User: The target is a PAS domain-containing protein from Spirosoma, possibly just one domain of it.

Target sequence: MNPGKEYAAMIREQNKSAQILPLCMAWEFMPRPIQRTVHYESETLNKLARTNRWQLPSVLRQLMGQPEWALIVTDPWQIIQYVNEPFELMTGYNRDEVIGWKPSFLQGAQTDVAARQRMKLAIEQEKPNKEMVLNYHKDGSTYWCDITIFPVRNDRQQLVNFIALEQEMVL

Starting nanobody (VHH), numbered sequentially along the chain: EVQLQASGGGLVQAGGSLRLSCAASRSILDFLSMGWYRQAPGKQRELVASINRAGALNYPDSVKGRFAISRDNAENTVYLQMNSLKPEDTAVYYCNTLTSDYEKFWGQGTQVTVSS

Structure prediction before any mutation:
Amino acid sequence: MNPGKEYAAMIREQNKSAQILPLCMAWEFMPRPIQRTVHYESETLNKLARTNRWQLPSVLRQLMGQPEWALIVTDPWQIIQYVNEPFELMTGYNRDEVIGWKPSFLQGAQTDVAARQRMKLAIEQEKPNKEMVLNYHKDGSTYWCDITIFPVRNDRQQLVNFIALEQEMVL
Amino acid sequence: EVQLQASGGGLVQAGGSLRLSCAASRSILDFLSMGWYRQAPGKQRELVASINRAGALNYPDSVKGRFAISRDNAENTVYLQMNSLKPEDTAVYYCNTLTSDYEKFWGQGTQVTVSS
């Protein structure tokens, strides 16, 4: 059983409960840590979207609505601005430690060079890209990662971010 | 609304040193990250150094070991110490910040020119 997949399913279920269950006295015994986690991440993504005036492609918006994805938001220079809790659980890195790094820190000696070059080229061309790459957890163990990267533009068609959606593959 | 004022640029001989300063108009304690970027004529702007709220540092290989970013929270200022300067370090240098509201602000550039 993939822990990241089970976690994503749990987040989706709790997200539905939190959105359906208003913050009223009838629901005061709800599990606050799970509910709080879902609320915070949703609010942060909304703040990022407003601040950067995102014009999301519909496919990206649909994928971001699925809570099982590990998510990375970078600026145009690939500097991490935000990661979600599924990313933290999948990789072993905390959000606060990776802000300001480049996502390539997850790659290492066993990562396919050709896949790294294809991702680099797609980013330079500001095009969507999908790769399966070998990444490294914080403890140094490897995992196969399905990565889809989208360029994100604002309402003036200027590149403002890249959003990566990532999932650990069970192999 | 954050204003960033970069200063400390100038002309320096190869092998020399400069220290850039980036003063913020408010407290920098809760900024998620602050960084220095540079843009040489005909080239894209590139990261030179960053420091995040947890104190983690990031440098590209081209400057690692020669440049050091630091911050002074009491002065609301971020510094870039540049040592062993080379002509290829010639560029306009910009500082920026990512605030806790996920807003990015840029300072005005300061010119660094390294003569051979």
């Amino acid at each position: 059983m993939n822990p990241g997949k089970e976690y994503a399913a749990m987040i989706r279920e709790q997200n539905k409960s939190a959105q359906i269950l208003p913050l009223c006295m009838a629901w005061e015994f709800m599990p606050r840590p799970i509910q709080r986690t879902v609320h915070y991440e949703s609010e942060t993504l909304n703040k990022l979207a407003r601040t950067n005036r995102w014009q999301l492609p519909s496919v990206l918006r649909q994928l971001m609505g699925q809570p099982e994805w590990a998510l990375i938001v970078t600026d145009p220079w690939q500097i991490i601005q935000y990661v979600n809790e599924p990313f933290e659980l999948m990789t072993g890195y905390n959000r606060d430690e990776v802000i300001g790094w480049k996502p390539s820190f997850l790659q290492g000696a066993q990562t396919d060079v050709a896949a790294r070059q294809r991702m680099k080229l797609a980013i330079e061309q500001e095009k969507p890209n999908k790769e399966m790459v070998l990444n490294y957890h914080k403890d140094g163990s490897t995992y196969w990662c399905d990565i889809t990267i989208f360029p994100v533009r604002n309402d003036r068609q200027q590149l403002v971010n890249f959003i990566a959606l990532e999932q650990e593959m069970v192999l | 609304e954050v204003q960033l004022q970069a200063s400390g640029g100038g002309l320096v001989q190869a092998g020399g040193s400069l220290r850039l300063s980036c003063a913020a108009s408010r407290s920098i304690l809760d900024f998620l990250s602050m960084g220095w970027y540079r843009q040489a004529p005909g080239k894209q702007r590139e990261l030179v150094a960053s420091i995040n709220r947890a104190g983690a540092l990031n440098y590209p290989d081209s400057v690692k070991g020669r440049f050091a970013i630091s911050r002074d929270n009491a002065e609301n200022t971020v510094y870039l110490q540049m040592n062993s300067l080379k002509p290829e370090d010639t560029a306009v240098y910009y500082c920026n910040t990512l605030t806790s509201d996920y807003e990015k602000f840029w300072g005005q550039g300061t010119q660094v020119t390294v003569s051979s």

Expert: All structures and effects on binding described here are computed predictions, not measurements.

User: What happens with D to Y at position 101 and E to T at position 103, in the binder's CDR3?

Expert: This variant is predicted to bind much more weakly than the start, which remains the reference. Binder D101 forms a salt bridge with target K47, and E103 rests against T51 on the same helix. Their uncharged replacements only graze those residues, and binder N52 and N58 lose hydrogen bonds to the target backbone at D96 and G100.

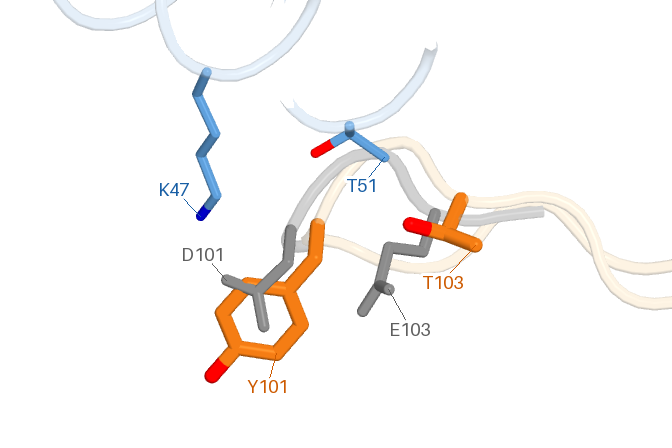
D to Y at 101 and E to T at 103 beside target K47 and T51, with old side chains gray, new ones orange and target residues blue. Throughout, dashed lines are the polar contacts of just the one model drawn; the text follows the consensus of the predictions, so the two can differ.

User: How about A to G at position 56 in CDR2, with Y to F at position 102 in CDR3?

Expert: Predicted binding is about the same, so neither is kept. Glycine gives up most of alanine's contact with target W101. Binder F102 keeps the tyrosine's contacts with target T44, L48 and Y82 and adds K47, suggesting that the ring matters more than its hydroxyl.

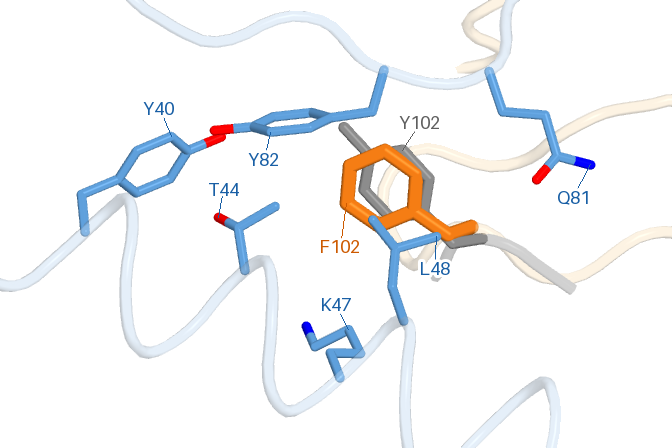
Y to F at 102, with target T44, K47, L48 and Y82.

User: And N to Q at position 58 in CDR2, with D to Q at position 101?

Expert: Again, predicted binding hardly changes, and the reference stands. Binder N58 hydrogen-bonds to the backbone of target G100, while the longer glutamine reaches the backbone of K102 and lies against W101. Binder Q101 trades the K47 salt bridge for a hydrogen bond from its own backbone to target T51. Gains and losses may cancel.

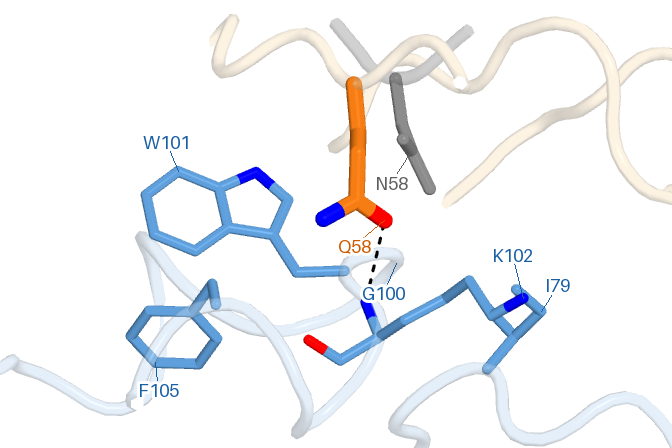
N to Q at 58, with target G100, W101 and K102.

User: What about N to D at position 58 and E to P at position 103?

Expert: The pair is predicted to bind far more weakly and is dropped. No reliable binding arrangement emerges, so the new contacts are unknown. Aspartate removes the amide that bonds to target G100, while proline constrains the binder's backbone near target T51. Either could be responsible.

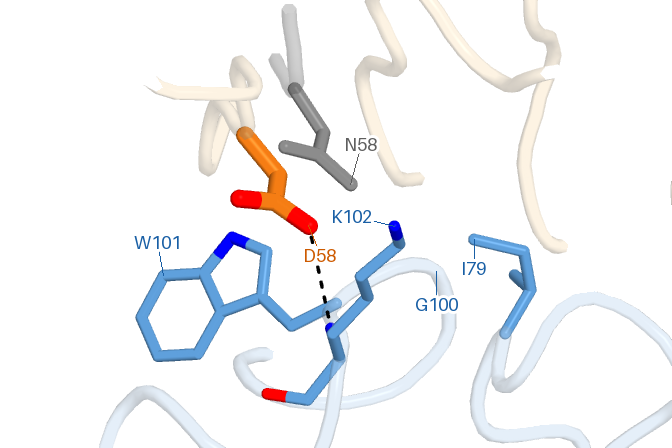
N to D at 58, with target I79, G100, W101 and K102.

User: Next is L to F at position 32 in CDR1, with Y to F at position 102.

Expert: Much weaker binding is predicted, and the binder cannot be placed with confidence. Because F102 is tolerated in an earlier pairing, suspicion falls on position 32. Leucine there touches target I99, and a rigid ring may fit poorly.

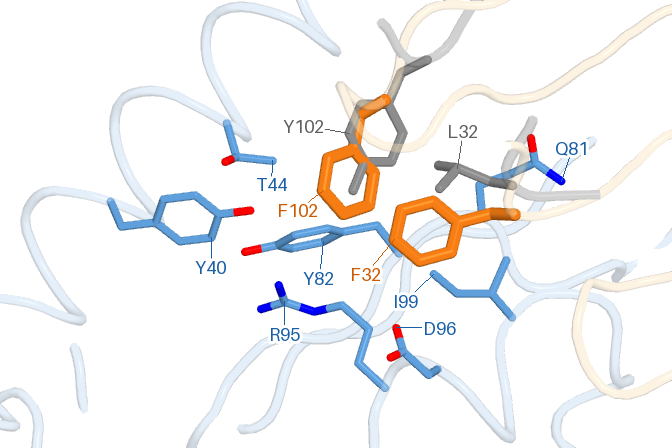
L to F at 32 and Y to F at 102, with target T44, Y82 and I99.

User: What does N to D at position 58 do alone?

Expert: It is predicted to bind much more weakly, with no dependable pose, so it could account for the result with proline too. Aspartate resembles asparagine in shape but cannot donate a hydrogen bond, and its negative charge probably sits badly near the backbone carbonyl of target G100.

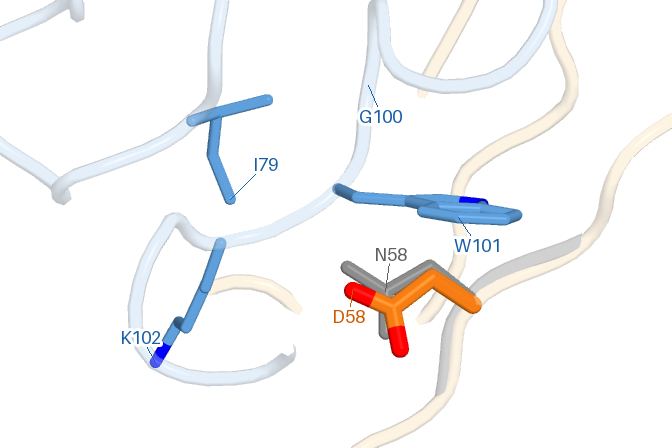
N to D at 58, overlaid on the reference pose, with target G100, W101 and K102.

User: And S to P at position 33, in CDR1?

Expert: This one is predicted to bind more weakly, so serine stays. Serine only brushes target I99, whereas proline presses against I99 and G100. The added contact does not explain the loss, though proline may strain the binder's backbone.

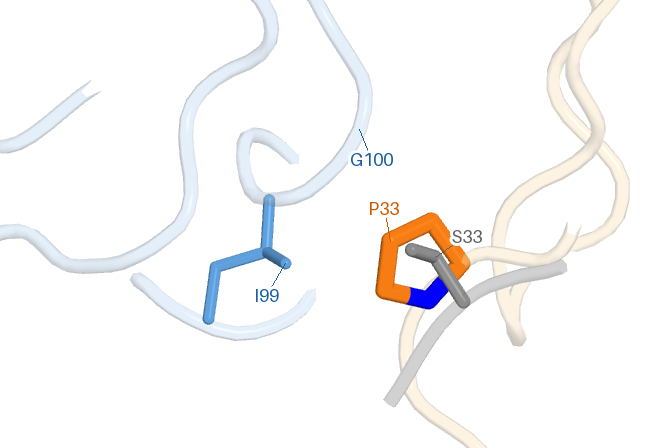
S to P at 33, with target I99 and G100.

User: How does A to S at position 56 fare?

Expert: The variant is predicted to bind more tightly and becomes the reference. Serine keeps alanine's contact with target W101, also touches E97, and hydrogen-bonds to the E97 backbone. That small polar addition apparently outweighs the loss of a salt bridge between binder R53 and target D96.

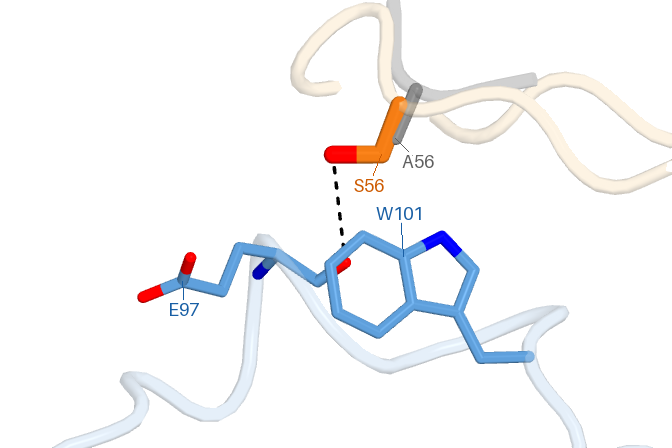
A to S at 56, with target E97 and W101.

User: From there, what about N to R at position 52 and S to N at position 56, both in CDR2?

Expert: Together they are predicted to bind far more weakly, and neither carries forward. No trustworthy pose emerges. In the reference, binder N52 hydrogen-bonds to the target backbone at D96, E97 and I99, with S56 also bonding to E97. Larger side chains may not fit so close to the backbone.

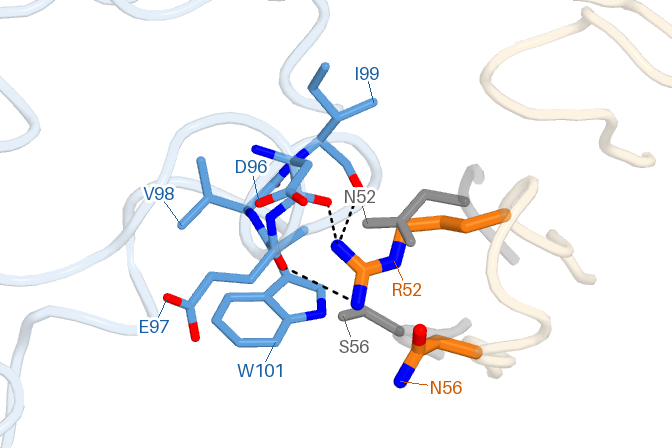
N to R at 52 and S to N at 56, with target D96, E97, I99 and W101.

User: And S to R at position 56, with Y to F at position 102?

Expert: The prediction is weaker binding, leaving the reference in place. Arginine still touches target E97 and W101, but swaps serine's bond to the E97 backbone for a salt bridge. Binder F102 loses contact with target Y82. An exposed charge pair may be a poor trade, although the substitutions cannot be separated.

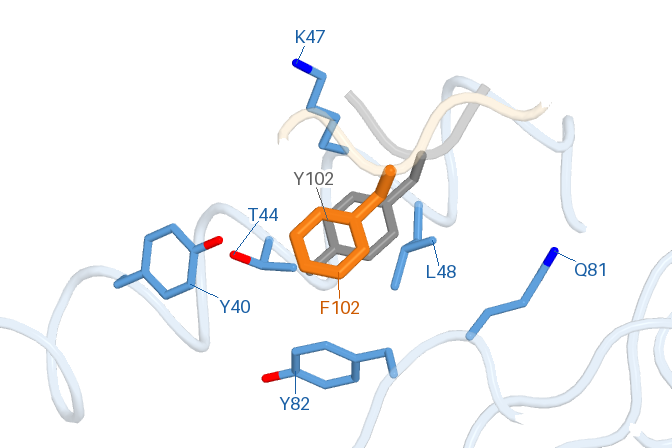
Y to F at 102, with target T44, L48 and Y82.

User: What about N to W at position 52 and N to E at position 58?

Expert: This variant is predicted to bind much more weakly, and its position on the target is uncertain. Both asparagines bond to the target backbone in the reference. Tryptophan is probably too bulky near target I99, and glutamate brings a negative charge near G100, as aspartate does.

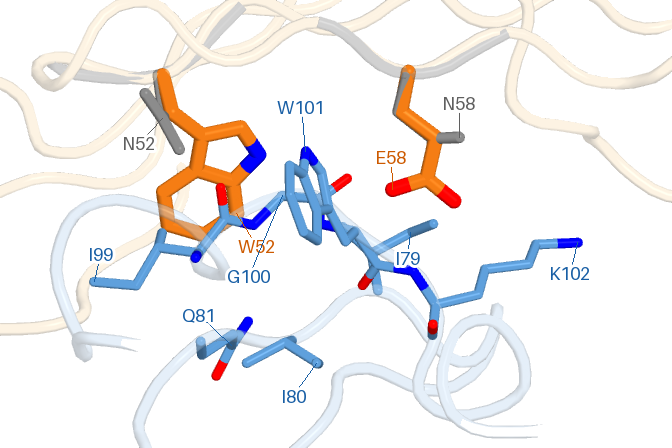
N to W at 52 and N to E at 58, overlaid on the reference pose, with target I99, G100 and W101.

User: How about R to D at position 53 in CDR2, with D to S at position 101?

Expert: These are predicted to bind more weakly and are not retained. Binder R53 only skims target D96, and aspartate makes no lasting contact, perhaps because like charges repel. Binder S101 gains a backbone hydrogen bond to target T51 but loses the K47 salt bridge. Binder N52 also loses its bond to target E97.

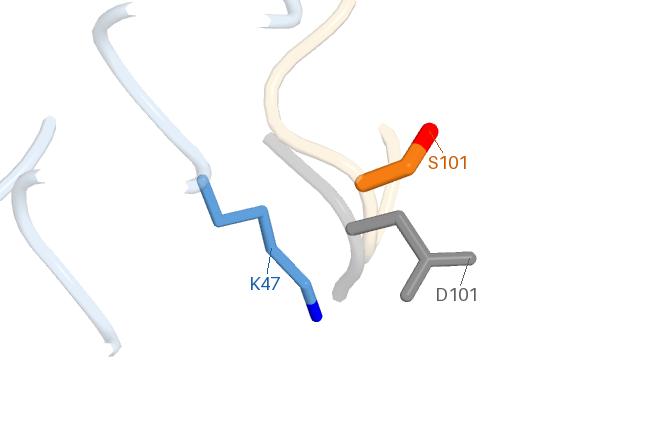
D to S at 101, with target K47.

User: And N to S at position 58, with D to E at position 101?

Expert: Tighter binding is predicted, making this the new reference. Binder S58 stays against target W101 without the bond to G100, so that bond seems dispensable. The longer E101 keeps the salt bridge to target K47, lies along that lysine, and bonds to T51 through its own backbone. Those gains look helpful, but neither substitution is isolated.

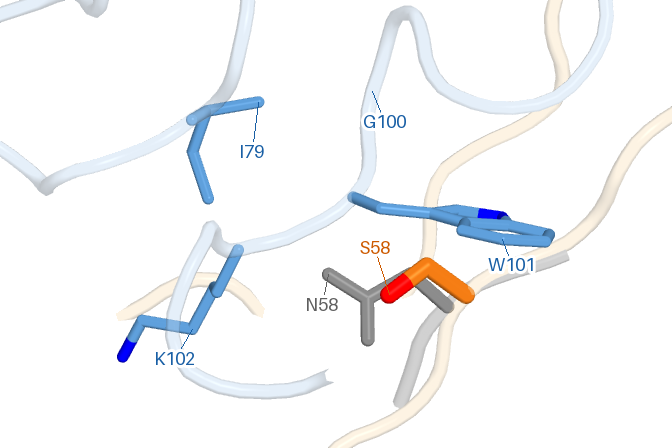
N to S at 58, with target G100, W101 and K102.

User: What follows from S to A at position 33 and K to Q at position 104, in CDR3?

Expert: The pair is predicted to bind more tightly, and both enter the reference. Alanine, like serine, makes only slight contact with target I99. Binder Q104 replaces lysine's salt bridge to target D75 with a neutral hydrogen bond. Glutamine may cost less to shield from water, but the contacts do not clearly explain the gain or which substitution supplies it.

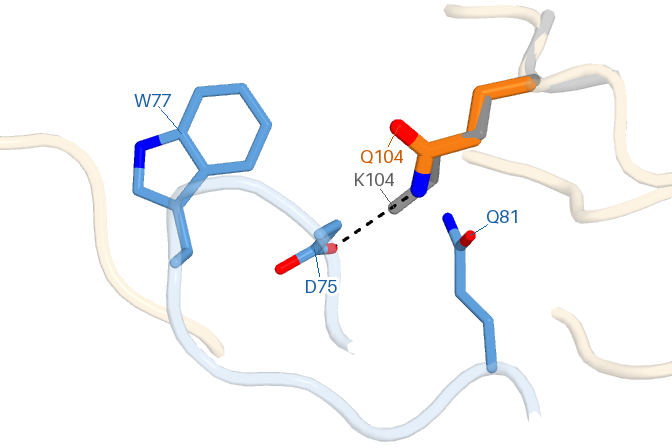
K to Q at 104, with target D75, W77 and Q81.

User: What about N to Q at position 52?

Expert: It is predicted to bind far more weakly, with no convincing pose, so asparagine stays. In the reference, binder N52 bonds to the backbone of target D96 and I99 and nestles against I99. Glutamine offers the same amide one carbon farther out, which suggests that exact reach matters.

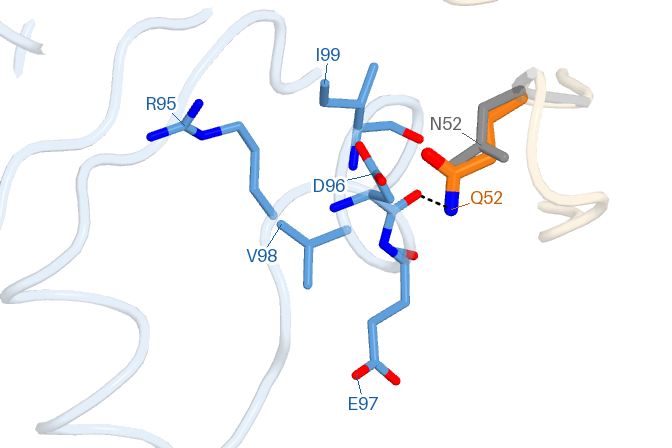
N to Q at 52, with target D96, E97 and I99.

User: And L to I at position 98, in CDR3?

Expert: Much weaker binding is predicted, and leucine is retained. Both side chains touch target Q81, but binder Y37 loses its hold on target D75 and W77, and binder E101 loses its bond to T51. Contacts gained around target D96, E97 and I99 do not compensate. Isoleucine branches closer to the backbone and may shift how the binder sits.

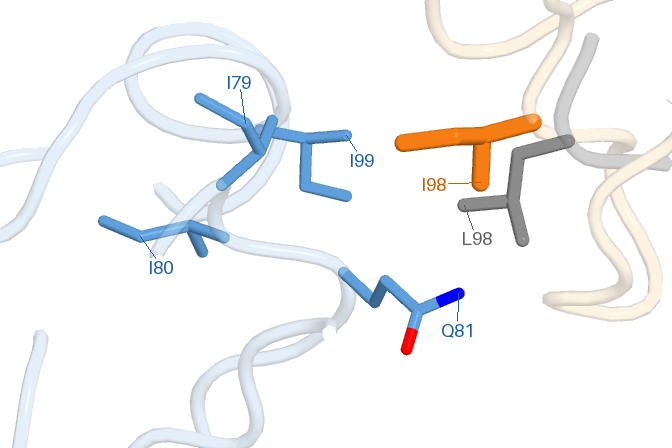
L to I at 98, with target I79, Q81 and I99.

User: How about N to Y at position 52 and Y to W at position 102?

Expert: This variant is predicted to bind much more weakly and gives no reliable pose. Tyrosine displaces the small amide that bonds to target D96 and I99, while tryptophan enlarges the ring facing T44, K47 and L48. Position 52 alone could explain the result, so tryptophan's effect is unclear.

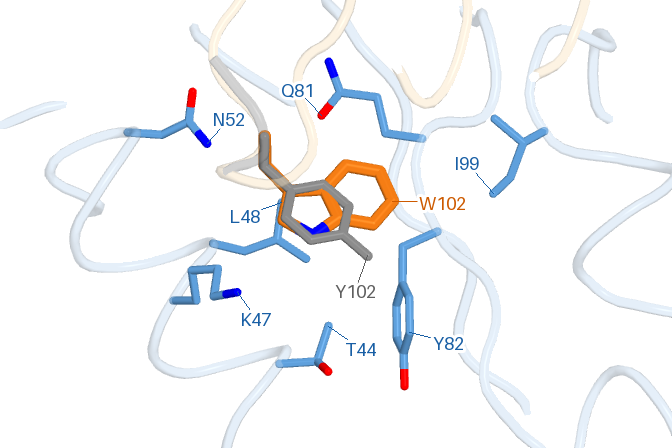
N to Y at 52 and Y to W at 102, overlaid on the reference pose, with target T44, K47, L48 and I99.

User: And L to Y at position 32, with L to Q at position 57 in CDR2?

Expert: These are predicted to bind far more weakly, so the reference holds. Binder Y32 makes fuller contact with target I99 than leucine does. However, Q57 loses the hydrogen bond from L57's backbone to target W101, and binder E101 no longer lies along target K47. Either substitution could be unsettling the fit.

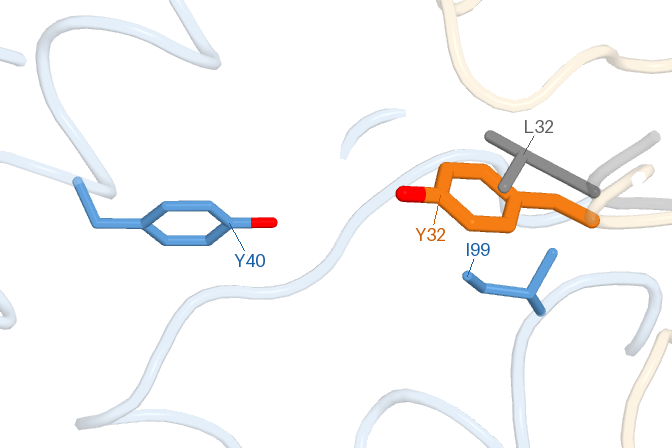
L to Y at 32, with target Y40 and I99.

User: Which design is best overall, and what does this target want?

Expert: The current reference is best, with a confidently modelled interface, and is predicted to bind much more tightly than the start. It carries S to A at position 33, A to S at 56, N to S at 58, D to E at 101 and K to Q at 104.

Final sequence: EVQLQASGGGLVQAGGSLRLSCAASRSILDFLAMGWYRQAPGKQRELVASINRAGSLSYPDSVKGRFAISRDNAENTVYLQMNSLKPEDTAVYYCNTLTSEYEQFWGQGTQVTVSS

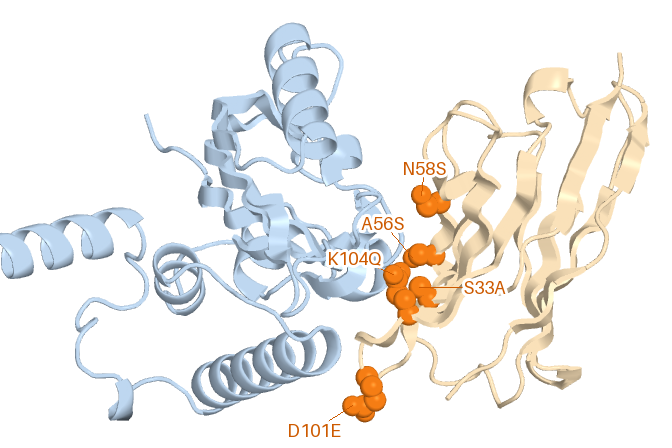
The final complex, with the target pale blue, the binder pale orange and the substituted side chains as orange spheres.

The predictions favor small, neutral, polar CDR2 side chains along the target stretch from D96 to W101: asparagine at binder position 52, and serine at 56 and 58. Against the target helix bearing T44, K47, L48 and T51, they favor glutamate at binder position 101 and an aromatic ring at 102, with E103 retained. Binder L98 suits target Q81, and Q104 suits D75. Binder framework residues Y37, R45, L47 and W106 cover target W77 and I79, and S50 bonds to G100, though none of these is varied.

The predictions disfavor anything larger at binder position 52, negative charge at 58, proline at 33 and isoleucine at 98. Aromatic rings at 32 and arginine at 56 also look unfavorable, although they appear only alongside other substitutions.